Designing an antibody against an iron-binding CDGSH zinc finger protein

The target is iron-binding zinc finger CDGSH type domain-containing protein: MEYSEAEKPPTIQIVAEGPYFVTGGIELEDTERGKGASFEHYALCRCGHSQNKPFCDGKHKQANFADPGVF

The starting antibody Fv, numbered sequentially along each chain: VH: EVQLVQSGAEVKKPGDSLKISCKGSGYNFTYSDIGWVRQKPGKGLEWMGIIAAGNSEARYSPSSLGQVSISVDKSISTAYLQWSSLKASDTAMYYCARRVFIPSGNDFTYILRYWGQGTLVTVSS VL: QSVLTQPPSVSAAPGQKVTISCSGSNSDLEDYFFSWYQQLPETAPKLLIYEDSKRPSGIPDRFSGSKSGTSATLGITGLQTGDEADYYCGTFDLTLQEFVFGTGTKVTVL

A model of the two together, with the target as the first chain:
Amino acid sequence: MEYSEAEKPPTIQIVAEGPYFVTGGIELEDTERGKGASFEHYALCRCGHSQNKPFCDGKHKQANFADPGVF
Amino acid sequence: EVQLVQSGAEVKKPGDSLKISCKGSGYNFTYSDIGWVRQKPGKGLEWMGIIAAGNSEARYSPSSLGQVSISVDKSISTAYLQWSSLKASDTAMYYCARRVFIPSGNDFTYILRYWGQGTLVTVSS
Amino acid sequence: QSVLTQPPSVSAAPGQKVTISCSGSNSDLEDYFFSWYQQLPETAPKLLIYEDSKRPSGIPDRFSGSKSGTSATLGITGLQTGDEADYYCGTFDLTLQEFVFGTGTKVTVL
Repeated sequence: MEYSEAEKPPTIQIVAEGPYFVTGGIELEDTERGKGASFEHYALCRCGHSQNKPFCDGKHKQANFADPGVF
Repeated sequence: EVQLVQSGAEVKKPGDSLKISCKGSGYNFTYSDIGWVRQKPGKGLEWMGIIAAGNSEARYSPSSLGQVSISVDKSISTAYLQWSSLKASDTAMYYCARRVFIPSGNDFTYILRYWGQGTLVTVSS
Repeated sequence: QSVLTQPPSVSAAPGQKVTISCSGSNSDLEDYFFSWYQQLPETAPKLLIYEDSKRPSGIPDRFSGSKSGTSATLGITGLQTGDEADYYCGTFDLTLQEFVFGTGTKVTVL
């Protein structure tokens, strides 16, 4: 058991018709700077239409993004 | 019970440095985002910025960038707001607040769920 | 920068209803959720409403929220003297990655 400081393991949830929800403070690294803001819980664009990539800004709704996110 | 407890009121002069604190308890501080909100006398609430306690990465509002420093010390579950040189216009009440992610179907938002009691900073000649 | 405009003040007698509007000009606000914060005199703000209309535990149902387009509304029924406070709407601007507060409304109980 390697996650002694976390109440639950970090996860990336694929949300049907929506973004990836990232939980657990997973570090998000910008390759140019080597670091970026890595908050406890955030959302990443899956639809490709965000005006603030890599973060979700809700544009998946306007785009009528249709992907169940199952594999 | 989640609590944010801030350091006591400060009376300072222009040019003084200052570091005020916000200590979190009742939850795993490493997994928290702590925002800072300013309220100048008689004015409304103004967002200053936020820090991710886990990796010490801060993001500043345009009005706060270059004016203050936001930091954390995870070992004592404490976030800080710091000035190197105070101005009279920095006189305000300063609140820390824990930002919480709220999922809603295929959408989401953030809220400021838990608030510290505030730290009054008075800067006068 | 984004501005959420609220009336500066509203007032009513005990037992009456007041409503507080919160509006912005940015069309992206149609897709955002609003929260409401109560600031009693000499105290920190407290979350009152989130996700436009939901109440956290401990908030009485005489506080209500709704949203239409880019405008949010807080309603207070059965107004009590203990409701005299400043009320702020807020949203998280997903493009700027910043929290945005409304201008604030003072509620006075006559």

All structures and changes in binding described here are predicted, not measured.

1. Heavy-chain Asp33 rests against the target's Phe39 and hydrogen-bonds to its Glu40 backbone, while heavy-chain Asn106 bonds to its Glu17 and His60. How do asparagine in place of Asp33 and lysine in place of Asn106 rate? Harmful, by prediction. Asn33 leaves Phe39, and Lys106 still touches Glu17 but no longer bonds to its backbone. Both sites may need their original short polar groups.

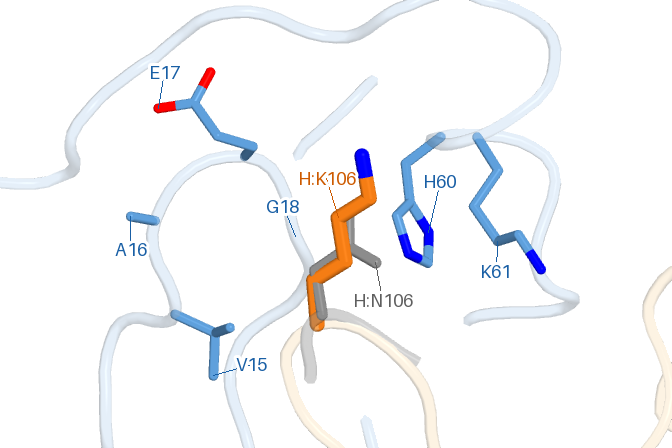
Lysine in place of heavy-chain Asn106 near target Glu17 and His60, with the old side chain gray, the new one orange and target residues blue. These views use one predicted model apiece and draw its polar contacts as dashes; the description keeps to bonds found in a majority of the models.

2. Does binding improve on the starting design with threonine in place of heavy-chain Asn106 and valine in place of light-chain Leu94, which contacts target Asn52 and Asp57? No, predicted binding declines. Thr106 trades Glu17 for Val15, and Val94 loses the backbone hydrogen bond to Asn52. Both side chains branch near the backbone, which may distort these loops.

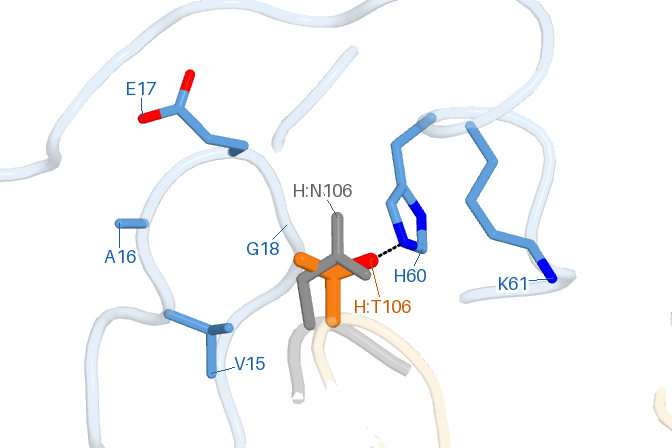
Threonine in place of heavy-chain Asn106, with target Val15, Glu17 and His60.

3. Heavy-chain Phe101 lies against the target's Phe21, His41 and Tyr42. Does isoleucine in its place, with serine in place of heavy-chain Asp33, reduce binding? Yes, sharply in the prediction, which finds no reliable binding arrangement. Isoleucine may fit this aromatic patch poorly, though serine could share the blame.

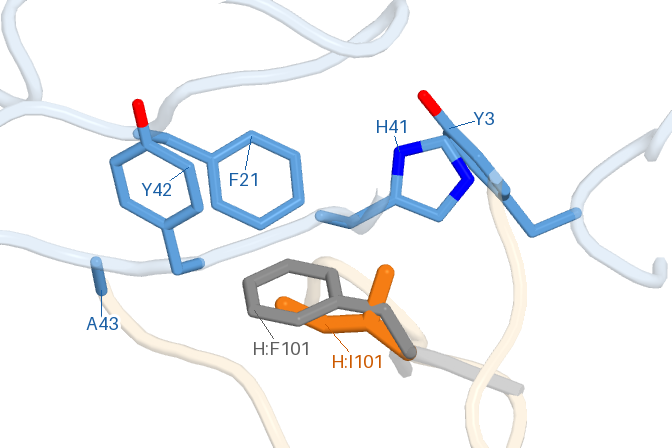
Isoleucine in place of heavy-chain Phe101, with target Phe21, His41 and Tyr42.

4. Heavy-chain Ser32 grazes target Glu40, and light-chain Asp28 forms a salt bridge with target Lys59. Is the binder improved by glutamate in place of Ser32 and lysine in place of Asp28? It appears not; predicted binding hardly changes, and the starting design stays. Neither new residue holds a contact, which suggests the Lys59 bridge contributes little.

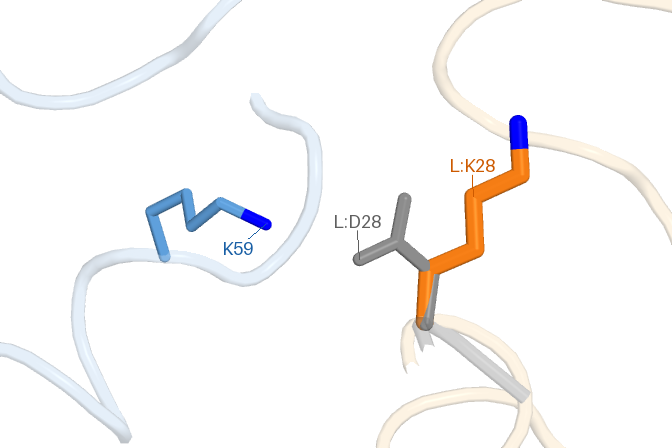
Lysine in place of light-chain Asp28, with target Lys59.

5. Heavy-chain Tyr31 touches target Gly24. Would arginine in its place, with tyrosine in place of heavy-chain Asp33, hurt binding? Yes, binding is expected to suffer. Arg31 adds contacts with Gly25 and Glu40, but Tyr33 gives up Phe39 and its hydrogen bond, and heavy-chain Ile50 also leaves Phe39. The ring may be too bulky here.

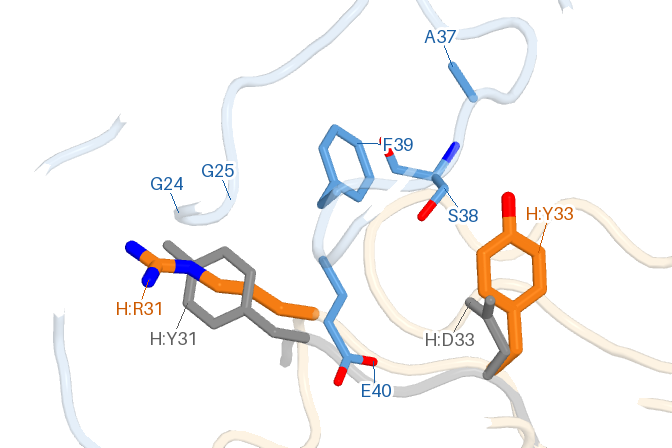
Arginine and tyrosine in place of heavy-chain Tyr31 and Asp33 near target Gly24, Phe39 and Glu40, with the old binder overlaid on the new pose.

6. Light-chain Asp31 hydrogen-bonds to target Lys61 and Gln62, and the light-chain Thr95 backbone bonds to target Asn52. Tighter or looser with leucine in place of Asp31 and isoleucine in place of Thr95? Tighter, as modelled, and this variant becomes the current lead. The backbone bonds survive, while Leu31 lies along Lys59, Lys61 and Gln62, and Ile95 against Asn52. Leucine probably suits the carbon stems of these long polar side chains.

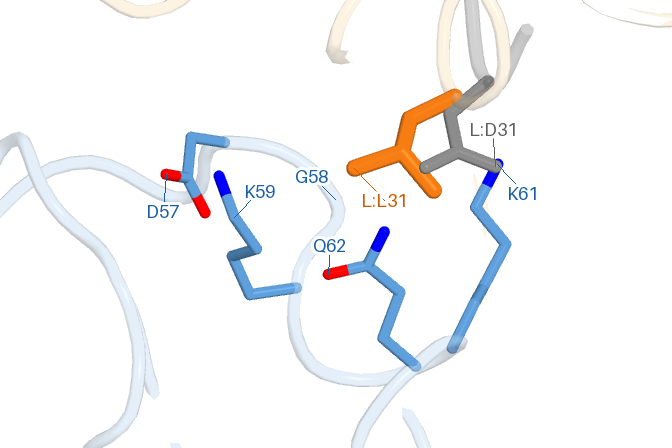
Leucine in place of light-chain Asp31, with target Lys59, Lys61 and Gln62.

7. Heavy-chain Glu57 touches the target's Lys35, Gly36 and Ala37; heavy-chain Arg113 has no lasting contact. How do asparagine in place of Glu57 and glutamate in place of Arg113 rate? Predicted to be about neutral, so the current lead stands. Asn57 bonds to Glu27 and the Ser38 backbone, perhaps an even exchange, and Glu113 stays off the target.

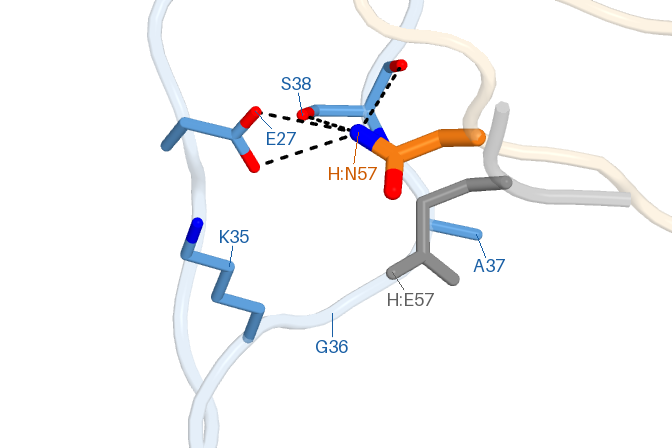
Asparagine in place of heavy-chain Glu57, with target Glu27, Lys35 and Ser38.

8. Heavy-chain Arg99 brushes target Phe39 and His41, and heavy-chain Tyr110 hydrogen-bonds to the His41 backbone. Does binding improve on the current lead with tyrosine in place of Arg99, threonine in place of Tyr110 and aspartate back in place of light-chain Leu31? No, computed binding falls steeply. Neither new heavy-chain residue holds the target, and Asp31 loses Lys59. Threonine is probably too short to reach His41, though its share is uncertain.

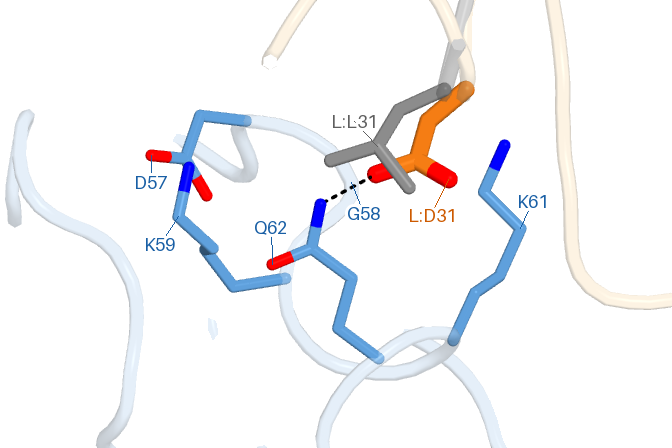
Aspartate in place of light-chain Leu31, with target Lys59, Lys61 and Gln62.

9. Heavy-chain Phe108 sits against target Phe21, Ala43 and Cys56, so it shares Phe21 with heavy-chain Phe101. Do glutamine in place of Phe108 and isoleucine in place of Phe101 reduce binding? Yes, the predicted loss is large, and no dependable complex emerges. The two rings likely form the interface's hydrophobic core.

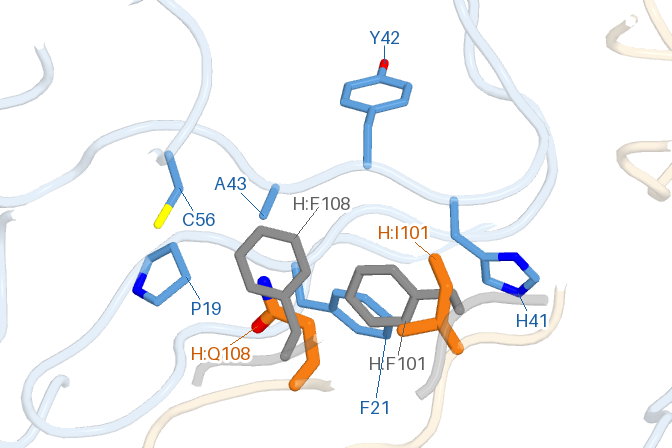
Isoleucine and glutamine in place of heavy-chain Phe101 and Phe108, with target Phe21, Tyr42, Ala43 and Cys56.

10. In the current lead, heavy-chain Tyr31 touches target Ala6 and Glu40. Is the binder improved by isoleucine in its place and glycine in place of heavy-chain Tyr110, the partner of target His41? It appears not; modelled binding worsens greatly. Ile31 shifts to Gly24 and Gly25, and Gly110 scarcely meets His41. A second large loss on shortening Tyr110 points toward that side chain.

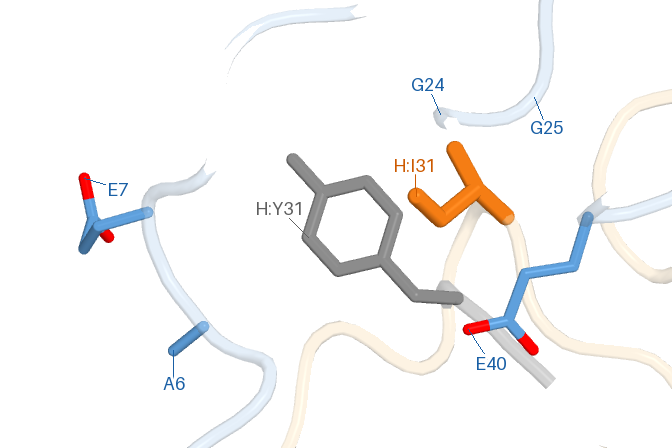
Isoleucine in place of heavy-chain Tyr31, with target Ala6, Gly24, Gly25 and Glu40.

11. Heavy-chain Asp107 forms a salt bridge with target Lys61. Would glutamate in its place hurt binding, together with tryptophan in place of heavy-chain Tyr31 and phenylalanine in place of light-chain Leu94? Yes, the prediction is weaker binding. Yet all three keep their partners, and Trp31 adds Glu7, so the contacts leave this loss unexplained.

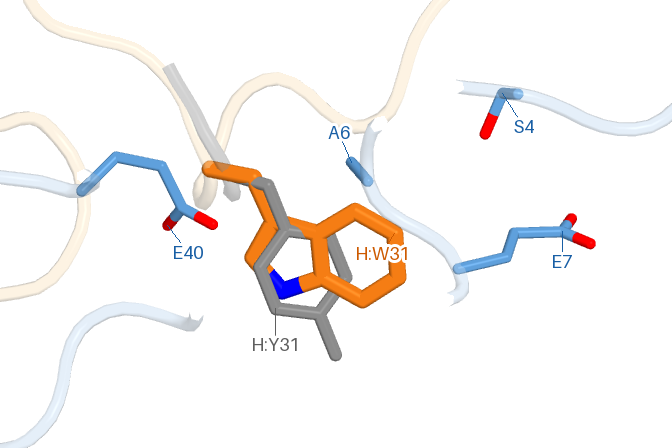
Tryptophan in place of heavy-chain Tyr31, with target Ala6, Glu7 and Glu40.

12. Heavy-chain Asn55 hydrogen-bonds to the target's Ser38 backbone, and heavy-chain Arg99 only skims its Phe39 and His41. Tighter or looser with arginine in place of Asn55 and tyrosine in place of Arg99? Tighter by prediction, making this the current lead. Arg55 reaches Glu27, bonds to Ser38 and Phe39, and forms a salt bridge with Glu40. Tyr99 makes no lasting contact, so a long, positive side chain on this acidic patch is the likelier cause.

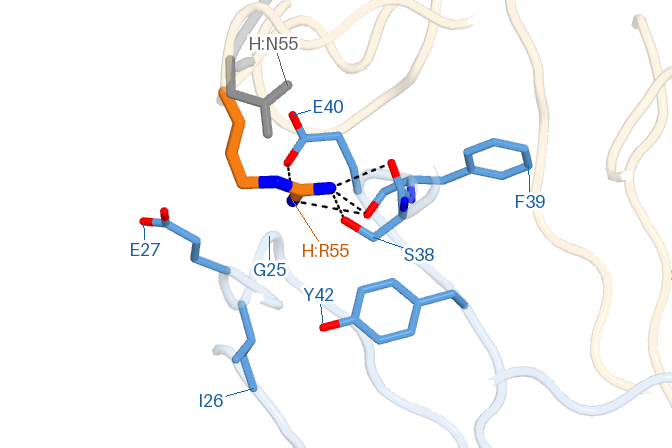
Arginine in place of heavy-chain Asn55, with target Glu27, Ser38, Phe39 and Glu40.

13. Heavy-chain Ser32 grazes target Glu40 and His41, and light-chain Leu94 contacts target Asn52 and Asp57. How do threonine in place of Ser32 and asparagine in place of Leu94 rate? Harmful, as computed. Thr32 still grazes Glu40 and Asn94 keeps both partners, so the contacts offer no clear reason.

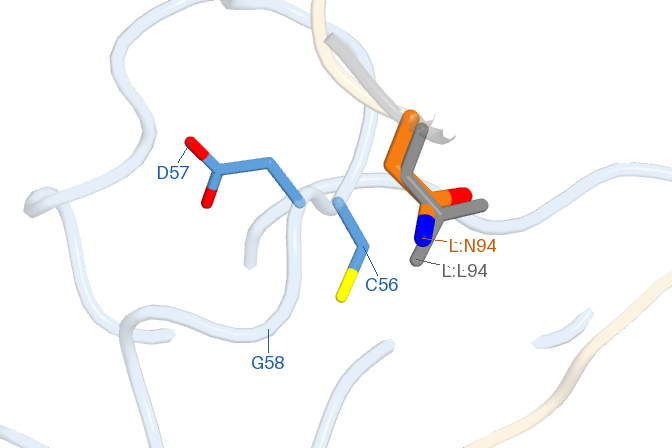
Asparagine in place of light-chain Leu94, with target Cys56, Asp57 and Gly58.

14. Heavy-chain Glu57 now touches target Gly36 and lies near the like-charged Glu27, while light-chain Phe92 rests on target Phe39. Does binding improve on the current lead with asparagine in place of Glu57, isoleucine in place of Phe92 and histidine in place of light-chain Leu94? Yes, predicted binding improves, and all three are carried forward. Asn57 sheds the charge and bonds to the Ala37 backbone. Ile92 hardly reaches Phe39, but heavy-chain Tyr99 now meets it, and His94 keeps leucine's contacts. Less repulsion may help, but Asn57 also appeared in neutral variant 7, so the credit is uncertain.

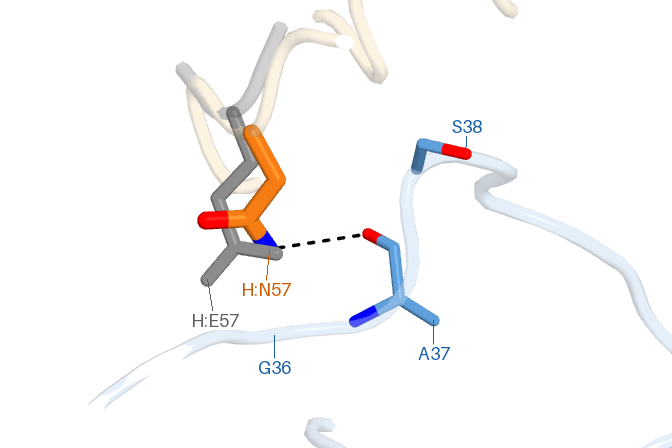
Asparagine in place of heavy-chain Glu57, with target Gly36, Ala37 and Ser38.

15. Heavy-chain Phe101 contacts target Phe21, Thr23, His41 and Tyr42, and light-chain Tyr50 contacts target Glu2 and Tyr3. Do tyrosine in place of Phe101 and lysine in place of Tyr50 reduce binding? Yes, by a wide predicted margin. Tyr101 gains Tyr3 but loses Phe21 and Tyr42; Lys50 forms a salt bridge with Glu2 but leaves Tyr3. The added hydroxyl may push the ring off its aromatic neighbours.

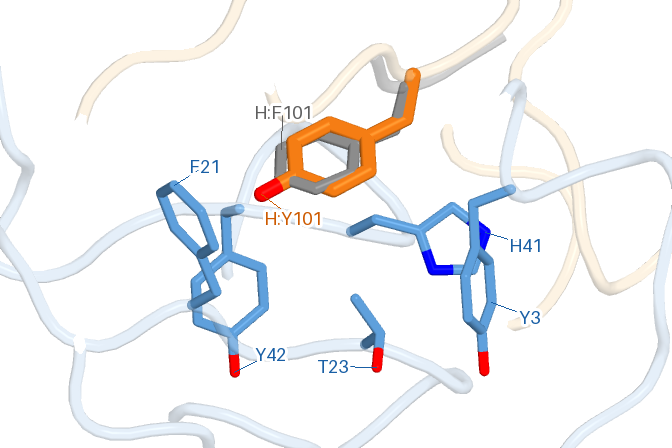
Tyrosine in place of heavy-chain Phe101, with target Tyr3, Phe21, His41 and Tyr42.

16. Is the binder improved by tyrosine in place of heavy-chain Phe101, arginine in place of light-chain Tyr50 and valine in place of light-chain Ile92, which brushes target Phe39? It appears not; binding is expected to be far weaker. Tyr101 again loses Phe21 and Tyr42, Arg50 keeps only Tyr3, and Val92 loses touch. The repeat casts suspicion on Tyr101, although Tyr50 is replaced both times.

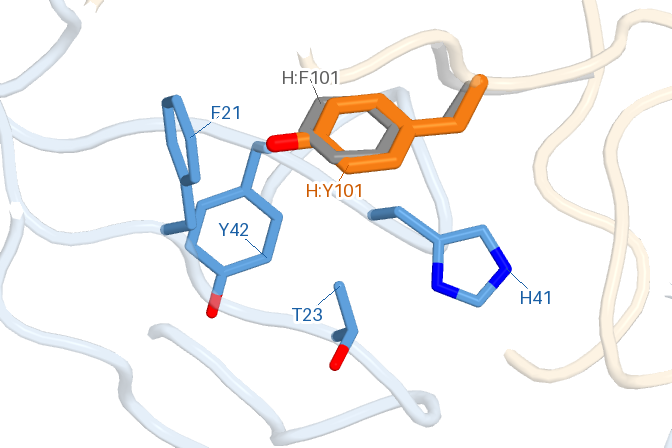
Tyrosine in place of heavy-chain Phe101, with target Phe21, Thr23, His41 and Tyr42.

17. Heavy-chain Asp33 and Tyr110 both touch target Phe39, and bond to the backbones of Glu40 and His41 respectively. Would leucine in place of Asp33 and tryptophan in place of Tyr110 hurt binding? Yes, predicted binding suffers badly. Both still touch Phe39, but both hydrogen bonds vanish, suggesting that bulk cannot replace a well-placed polar group.

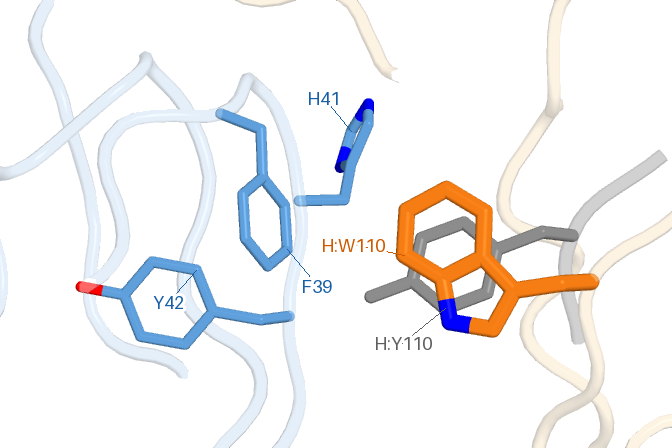
Tryptophan in place of heavy-chain Tyr110, with target Phe39, His41 and Tyr42.

The best design is variant 14, predicted to bind far better than the start. It carries heavy-chain Arg55, Asn57 and Tyr99 and light-chain Leu31, Ile92, His94 and Ile95: VH: EVQLVQSGAEVKKPGDSLKISCKGSGYNFTYSDIGWVRQKPGKGLEWMGIIAAGRSNARYSPSSLGQVSISVDKSISTAYLQWSSLKASDTAMYYCARYVFIPSGNDFTYILRYWGQGTLVTVSS VL: QSVLTQPPSVSAAPGQKVTISCSGSNSDLELYFFSWYQQLPETAPKLLIYEDSKRPSGIPDRFSGSKSGTSATLGITGLQTGDEADYYCGTIDHILQEFVFGTGTKVTVL

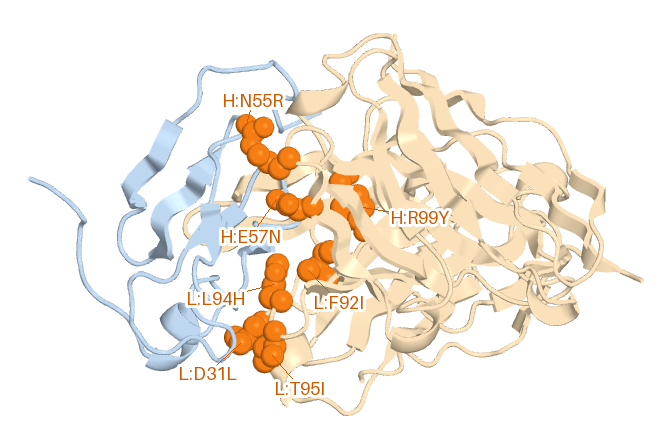
The final complex, with the target pale blue, the binder pale orange and side chains that differ from the start as orange spheres.

What does this target want? No substitution was tested alone, so the advice rests on patterns. The predictions favor phenylalanines at heavy-chain 101 and 108 around target Phe21, and tyrosine at heavy-chain 110, reaching the His41 backbone. They also favor short polar side chains that bond to the target's backbone: heavy-chain Asp33 at Glu40 and Asn106 at Glu17.

Around that core, they favor arginine at heavy-chain 55 and neutral asparagine at 57 near the acidic Glu27, plus hydrophobic residues at light-chain 31 and 95, against the target's Lys59 to Gln62 and around its Asn52. They weigh against replacing the core residues, even with similar ones, against a positive residue in place of light-chain Tyr50, and against enlarging a side chain merely to add contacts.